Mutating a nanobody against the HigA antidote protein

The surface covered by this binder is a patch of helices and adjoining loops on a bacterial HigA family addiction module antidote protein, with oily side chains lying among polar ones. The binder is a nanobody, and residues are numbered sequentially along each chain, without an antibody numbering scheme. All structures and outcomes here are computed predictions, untested by experiment.

Target sequence: MVRIPTHRQPTPPGEMLLEEFLLPMSITQRQLADAIHVPYQRINEIVNGRRGITPATALRLAKFFEVSPDFWMNLQLRWDLYQAQQSESHGLQNNKKQGACPHRQNSKWQFW

Starting binder: EVQLVESGGGLVQAGGSLRLSCVASGITSKHLDLAWYRQPPGNERDWVATIFREIINYADSVKGRFTVSRDNAKNTLYLQMNSLEPEDTATYYCWDYKNKIWGQGTLVTVSS

Predicted starting complex, target first:
Amino acid sequence: MVRIPTHRQPTPPGEMLLEEFLLPMSITQRQLADAIHVPYQRINEIVNGRRGITPATALRLAKFFEVSPDFWMNLQLRWDLYQAQQSESHGLQNNKKQGACPHRQNSKWQFW
Amino acid sequence: EVQLVESGGGLVQAGGSLRLSCVASGITSKHLDLAWYRQPPGNERDWVATIFREIINYADSVKGRFTVSRDNAKNTLYLQMNSLEPEDTATYYCWDYKNKIWGQGTLVTVSS
Repeated sequence: MVRIPTHRQPTPPGEMLLEEFLLPMSITQRQLADAIHVPYQRINEIVNGRRGITPATALRLAKFFEVSPDFWMNLQLRWDLYQAQQSESHGLQNNKKQGACPHRQNSKWQFW
Repeated sequence: EVQLVESGGGLVQAGGSLRLSCVASGITSKHLDLAWYRQPPGNERDWVATIFREIINYADSVKGRFTVSRDNAKNTLYLQMNSLEPEDTATYYCWDYKNKIWGQGTLVTVSS
């Protein structure tokens, strides 16, 4: 059962990848991308929060770092559910004639 | 449970060489992927070198002088340090990112 954090923002999956895996071992994003055979831009976008971790990418990360694919997928699931919960809550407060569509700006989510 | 034990430190003249070892026990991974850090007296730990799968990286301050290698059969990581300088004086640690485990450290003192 996946729990949705209601009191604090869960760790973004890209932040976890950068801060807990790449930086402590001083592995560059380009080196990781090469090692798991994905485009550099995919890793960069994940780290910067512009792209989610798909199951395919989670499998490659899990093999490379020797962690369960569930680790990456649960991070992504918690992040996605948190973002959806924020959008649902916020949309009611901003609603005059239309629903909000969340998007990212400057590493923070925004609604129109 | 994982344990890391460093050895090979000692007193050496500037320009000299030392070879450090880090013996890992309790490793469940088939890969011995570790990093070397060092802590100069009175300072924070600084990254020195990484060997992770096929990725090998060095801090700029040690490139060309230090070489990291490993012997998977002995679960041992090595740091060959050549052309040592007084600024290399530090306690040297190995680091396991997966288990978040440090070794106890081995002291290297480089005299002028």

At the outset, the binder's CDR2 loop lies against target M25, S26, I27, Q31, F64 and F65, while CDR1 and CDR3 both reach target E66. Mutations are always in the binder. Each variant is made from and compared with the working design, the best so far.

Problem 1. This variant changes I to L at position 55 in CDR2 and Y to D at position 97 in CDR3. I55 rests on target Q31. Y97 lies against target F21, M25 and F65 and hydrogen-bonds to the F65 backbone. Predict the consequence for target engagement.

Solution. Probably weaker engagement, so neither mutation is kept. L55 adds contact with target I27, but D97 only grazes target P24 and M25, and binder Y37 and T50 lose their hydrogen bonds to the target backbone. A small acid seems ill suited to this oily patch, though the two mutations cannot be separated here.

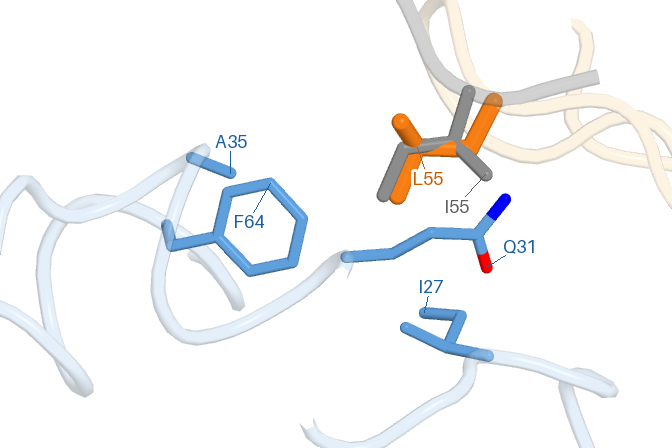
I to L at position 55, with the old side chain in gray, the new one in orange, and target I27, Q31, A35 and F64 in blue. Throughout, dashed lines are the polar contacts of just the one model drawn; some don't hold up in repeat predictions, and the text doesn't count them.

Problem 2. Take L to I at position 34 in CDR1, together with I to L at position 55. L34 just brushes target M25, and I55 rests on target Q31. Is the pair affinity-enhancing, affinity-reducing or affinity-neutral?

Solution. Affinity-reducing, by prediction, and it is dropped. I34 remains marginal, while L55 spreads onto target I27 and F64. Binder Y97 and K98 lose their hydrogen bonds to the backbone of target F65 and E66, which may outweigh the added packing.

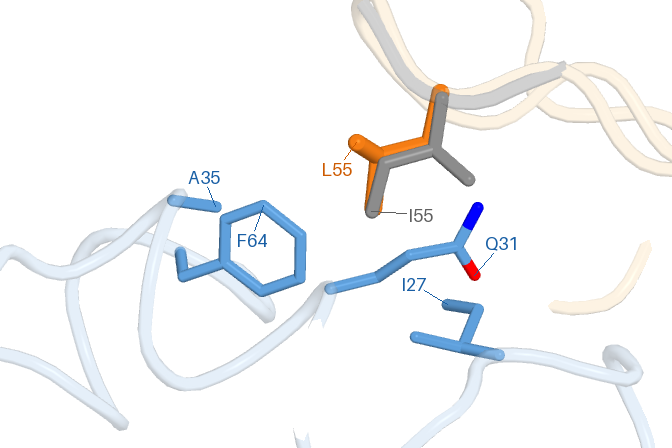
I to L at position 55, beside target I27, Q31, A35 and F64.

Problem 3. In CDR3, K100 forms a salt bridge with target E20. Would adopting K to Y at position 100 improve the binder?

Solution. No, the prediction is a lateral change, and K100 stays. Tyrosine makes only glancing contact with target E20. The salt bridge apparently contributes little, as is common for charge pairs exposed to water.

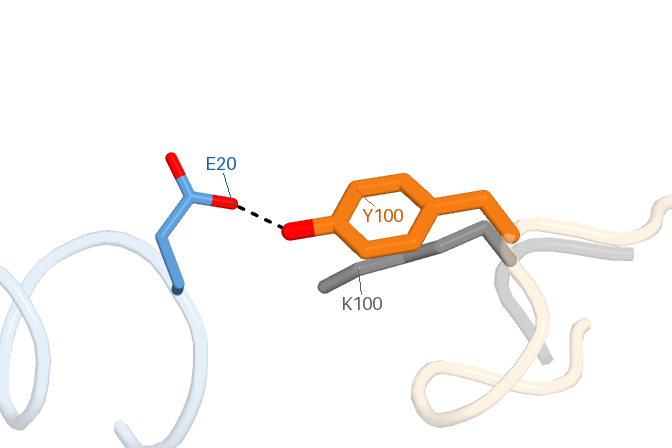
K to Y at position 100, near target E20.

Problem 4. N57 in CDR2 hydrogen-bonds to target Q31 and to the backbone of target S26. How does N to M at position 57 affect recognition of the target?

Solution. Predicted recognition suffers badly, and the variant is discarded. No reliable placement of the binder emerges. Asparagine's short amide can both donate and accept hydrogen bonds, and methionine's longer, oily side chain probably cannot take over that anchoring role.

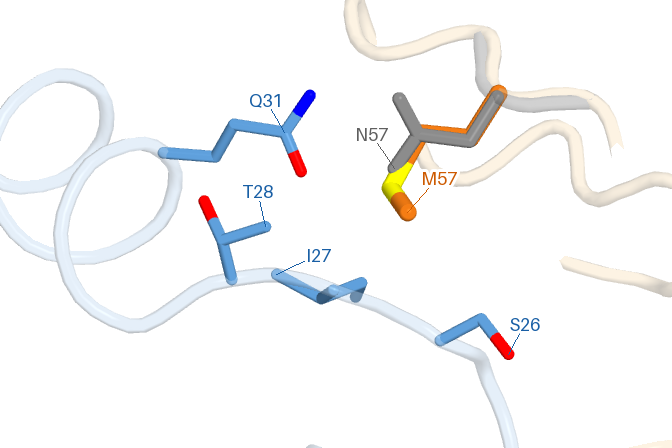
N to M at position 57, with the variant overlaid on the earlier design's pose, near target S26, I27, T28 and Q31.

Problem 5. F52 in CDR2 sits against target M25, I27, F64 and F65. With F to V at position 52, would binding suffer?

Solution. No, binding is predicted to improve, and this becomes the working design. V52 keeps target M25 and F64. Binder W47 gains a hydrogen bond to target S26, although binder S29 and Y97 lose theirs to target E66 and F65. A smaller hydrophobic residue may let the loop settle more comfortably on the patch.

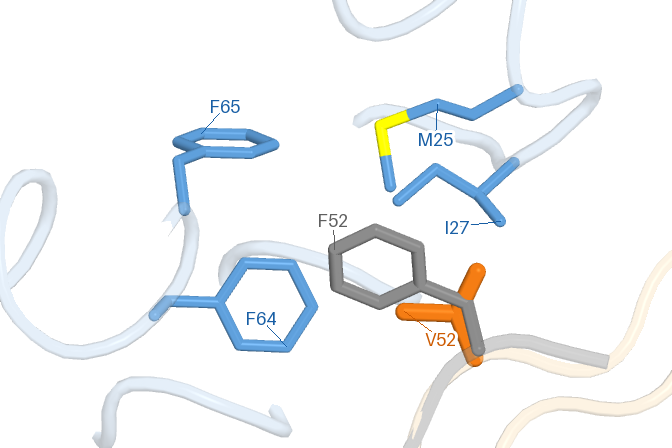
F to V at position 52, among target M25, I27, F64 and F65.

Problem 6. H31 in CDR1 has only fleeting contact with target E66. Does H to L at position 31 help or harm binding?

Solution. It harms predicted binding and is not kept. L31 finds no lasting partner, and binder W47 loses its hydrogen bond to target S26. Leucine offers nothing to a nearby acid, but so faint an original contact does not fully explain the decline.

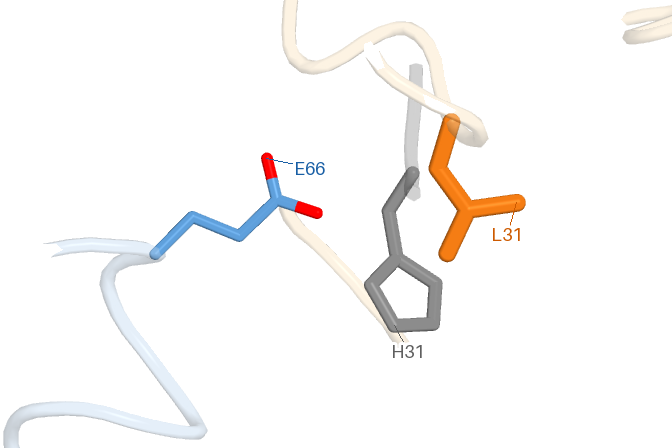
H to L at position 31, near target E66.

Problem 7. In the working design, Y97 leans on target M25. What does Y to F at position 97 do to engagement?

Solution. Probably no change, so tyrosine remains. F97 covers target P24 and M25, while binder K98 loses its hydrogen bond to the backbone of target E66. The ring seems to matter more than the hydroxyl.

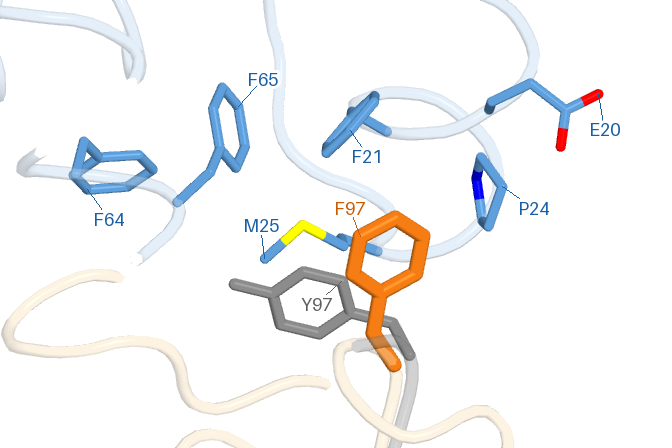
Y to F at position 97, with target F21, P24, M25 and F65 among the residues drawn.

Problem 8. I55 now touches target I27 and Q31. Categorise I to L at position 55, made alone, by its effect on affinity.

Solution. The modelled effect is affinity-reducing, and I55 stays. Leucine reaches target A35 and F64 as well, and binder R53 gains a salt bridge with target E66. These additions do not explain the decline, and they show that a broader interface need not fare better.

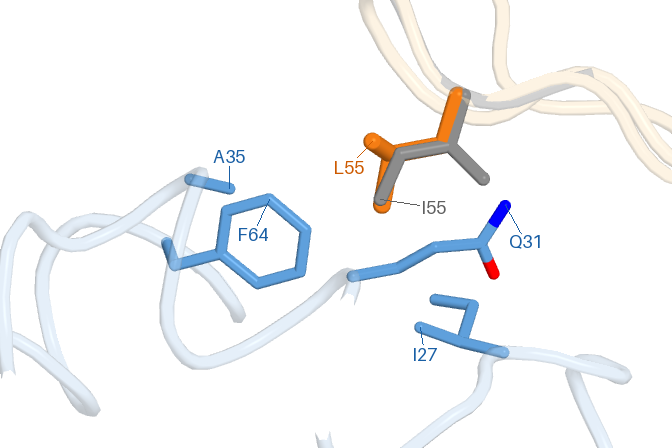
I to L at position 55, facing target I27, Q31, A35 and F64.

Problem 9. Combine I to N at position 55 with K to R at position 98 in CDR3. I55 touches target I27 and Q31, and K98 hydrogen-bonds to the backbone of target E66. Would this variant improve on the working design?

Solution. No, it is a large predicted setback and is rejected. R98 makes a salt bridge with target E66 and a hydrogen bond to the backbone of target F65. However, N55 loses target I27, and binder T50 loses its hydrogen bond to the backbone of target M25. Giving up oily packing could be costly, but neither mutation can be blamed individually.

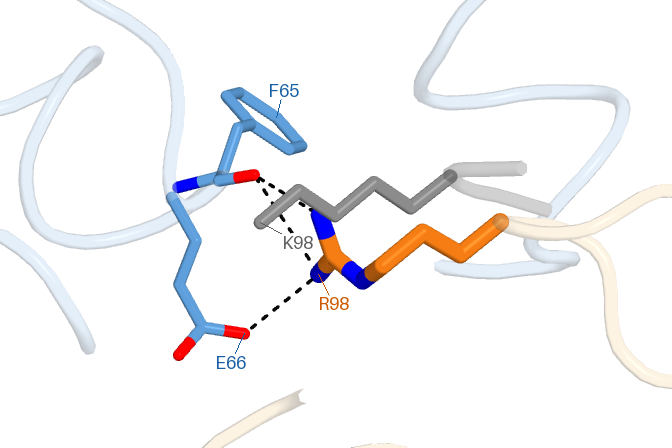
K to R at position 98, beside target F65 and E66.

Problem 10. Starting again from I55, which lies on target I27 and Q31, what does I to V at position 55 mean for recognition?

Solution. Recognition is expected to suffer, so I55 is retained. Valine keeps these partners and adds target F64, while binder W47 loses its hydrogen bond to target S26. Since leucine also does worse, the site may need isoleucine's particular combination of length and branching.

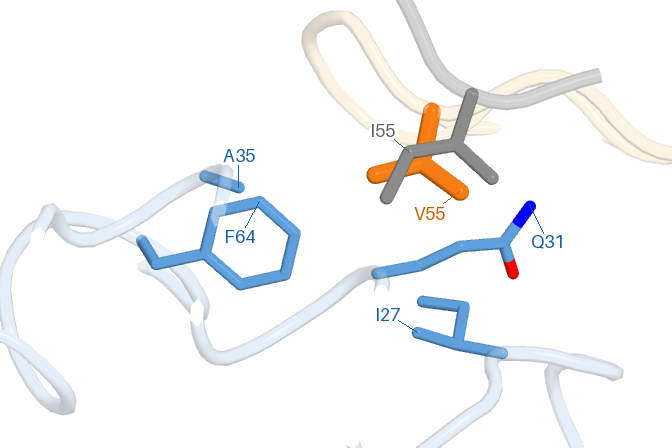
I to V at position 55, facing target I27, Q31, A35 and F64.

Problem 11. W95 in CDR3 rests against target P24. Would binding suffer from W to F at position 95?

Solution. No, predicted binding holds steady, and the working design is unchanged. The smaller ring has no persistent contact with the target, while binder I55 picks up target F64. Tryptophan's contact with the proline appears dispensable.

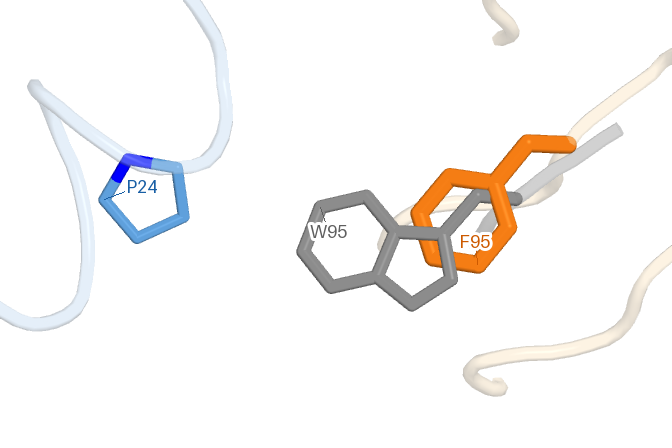
W to F at position 95, near target P24.

Problem 12. The ring of Y97 lies on target M25. Is Y to K at position 97 a help or a harm?

Solution. It greatly harms predicted binding and is set aside. K97 still lies along target P24 and M25, and hydrogen-bonds to the backbone of target E20. A flexible, charged chain is probably a poor replacement for a flat ring here, which agrees with the results for phenylalanine and the aspartate-containing variant.

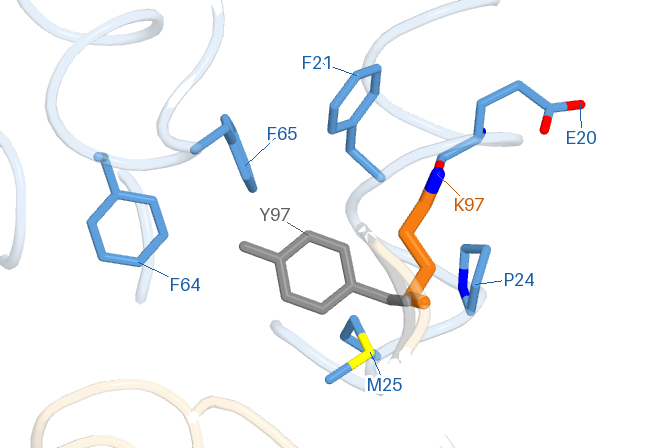
Y to K at position 97, with target E20, P24 and M25 among the residues drawn.

Problem 13. K98 hydrogen-bonds to the backbone of target E66. Predict how K to H at position 98 changes engagement.

Solution. Probably stronger engagement, and the variant becomes the working design, carrying V52 and H98. Histidine lies against target E66 in place of the hydrogen bond. A compact ring may fit this edge better than a long, mobile lysine, though the contacts alone do not settle the reason.

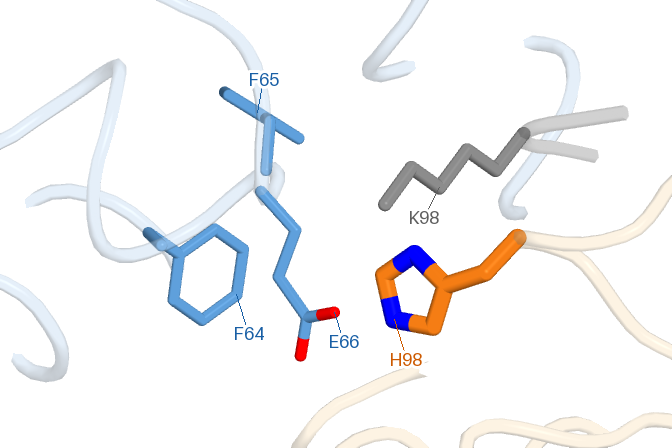
K to H at position 98, beside target F64, F65 and E66.

Problem 14. I56 in CDR2 scarcely reaches target Q31. Is I to V at position 56 affinity-enhancing, affinity-reducing or affinity-neutral?

Solution. Affinity-neutral in the prediction, so I56 stays. Valine makes no sustained contact. Unlike its neighbours at binder positions 55 and 57, this residue seems to lie outside the useful interface.

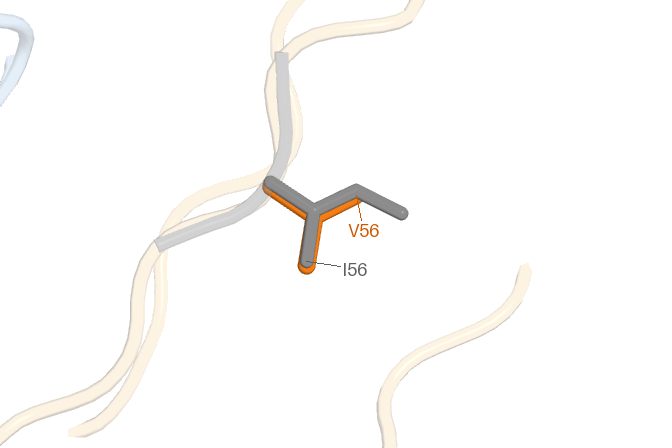
I to V at position 56, with no target residue close enough to be drawn.

Problem 15. K30 in CDR1 hydrogen-bonds to target E66 through its own backbone. Would K to R at position 30 give a better binder?

Solution. No, the computed change is lateral, and lysine remains. R30 preserves the hydrogen bond and also leans on target E66. The swap keeps both the backbone and the positive charge, which probably explains why little changes.

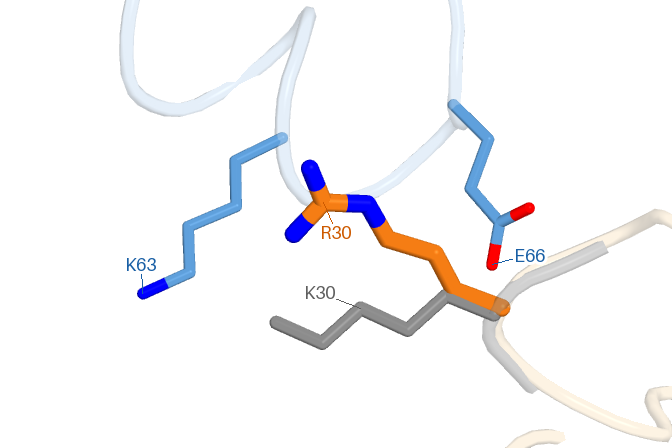
K to R at position 30, near target K63 and E66.

Problem 16. S29 in CDR1 now only skims target E66. How does recognition respond to S to D at position 29?

Solution. Predicted recognition looks essentially the same, and serine is kept. D29 has no stable contact. Binder K30 trades its hydrogen bond to target E66 for packing, and binder H31 and H98 gain contacts with that residue. The new acid may stay far enough away to avoid repulsion.

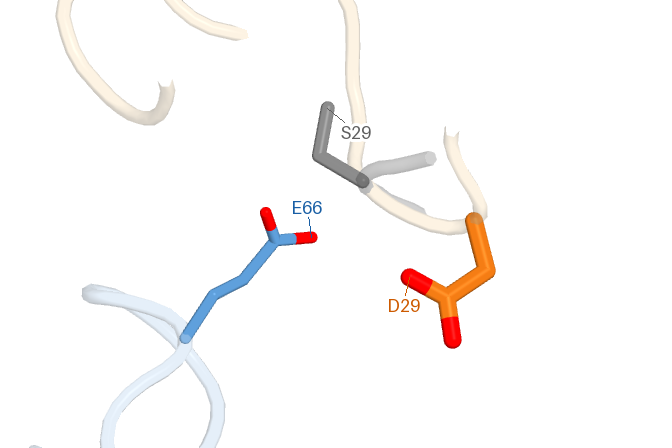
S to D at position 29, near target E66.

Problem 17. N57 still hydrogen-bonds to target Q31 and the backbone of target S26. Would binding suffer with N to L at position 57?

Solution. Yes, predicted binding suffers severely, and N57 stays. The binder adopts a different pose, with L57 against target D70 and F71. Leucine is close to asparagine in size, so this result and the methionine one suggest that the polar amide holds the binder in register.

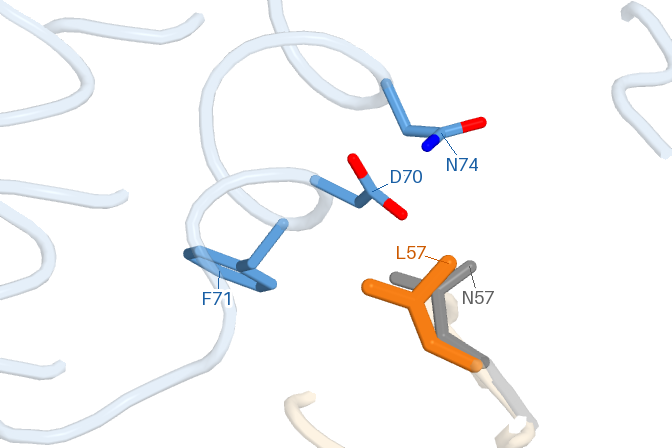
N to L at position 57, with the earlier binder overlaid on the variant's pose, near target D70, F71 and N74.

Problem 18. In CDR1, pair H to L at position 31 with D to F at position 33. H31 now hydrogen-bonds to target E66 through its backbone and side chain, while D33 holds a negative charge close to that same acid. Does the pair help or harm binding?

Solution. It helps predicted binding, and both mutations are kept. L31 has no regular partner, but F33 settles against target M25, F65 and E66. Binder R53 gains a salt bridge with target E66 and a hydrogen bond to the backbone of target K63. Replacing a repelling charge with a ring is a plausible reason, especially as leucine at 31 alone did worse in an earlier design. F33 is never tried alone, however, so the credit belongs to the pair.

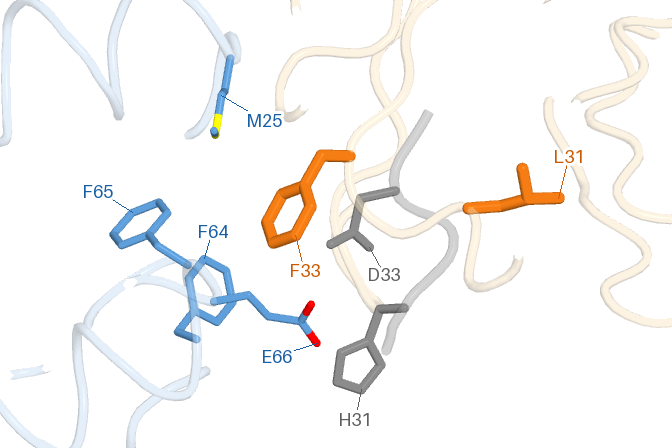
D to F at position 33 and H to L at position 31, beside target M25, F64, F65 and E66.

This variant is the best overall, carrying L31, F33, V52 and H98. It is predicted to bind far better than the starting design, with a confidently modelled interface.

Final binder: EVQLVESGGGLVQAGGSLRLSCVASGITSKLLFLAWYRQPPGNERDWVATIVREIINYADSVKGRFTVSRDNAKNTLYLQMNSLEPEDTATYYCWDYHNKIWGQGTLVTVSS

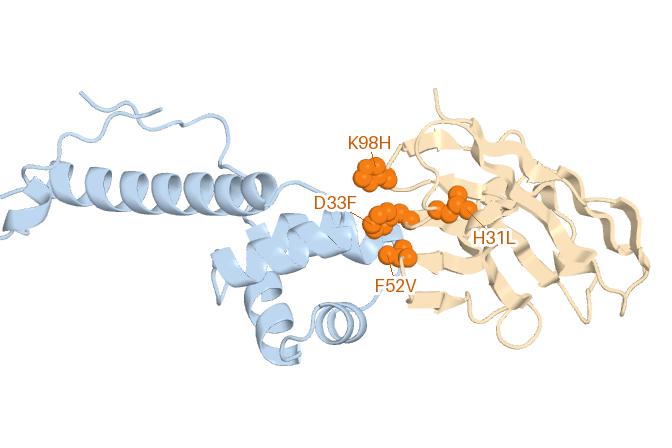
The whole final complex, with the target in pale blue, the binder in pale orange, and side chains that differ from the start as orange spheres.

The predictions favor a binder that covers the target's oily P24, M25, I27, F64 and F65 with well-fitted hydrophobic side chains. On the binder, that means a small valine at 52, isoleucine at 55 and an uncharged aromatic ring at 97, with phenylalanine at 33 supported in combination with leucine at 31. Asparagine at 57 appears to be the key polar anchor, bonding to target S26 and Q31, while binder T50 and R53 hold the target backbone. Around target E66, the final model places the positive charges of binder K30 and R53. Histidine is preferred to lysine at binder position 98, although it makes no clear contact in that model.

The predictions argue against oily replacements at binder position 57, a charge at 97, leucine or valine at 55, and possibly an acid at 33. Binder positions 29, 30, 56, 95 and 100 tolerate the changes tried without benefit. On this surface, fit appears to matter more than simply adding contacts.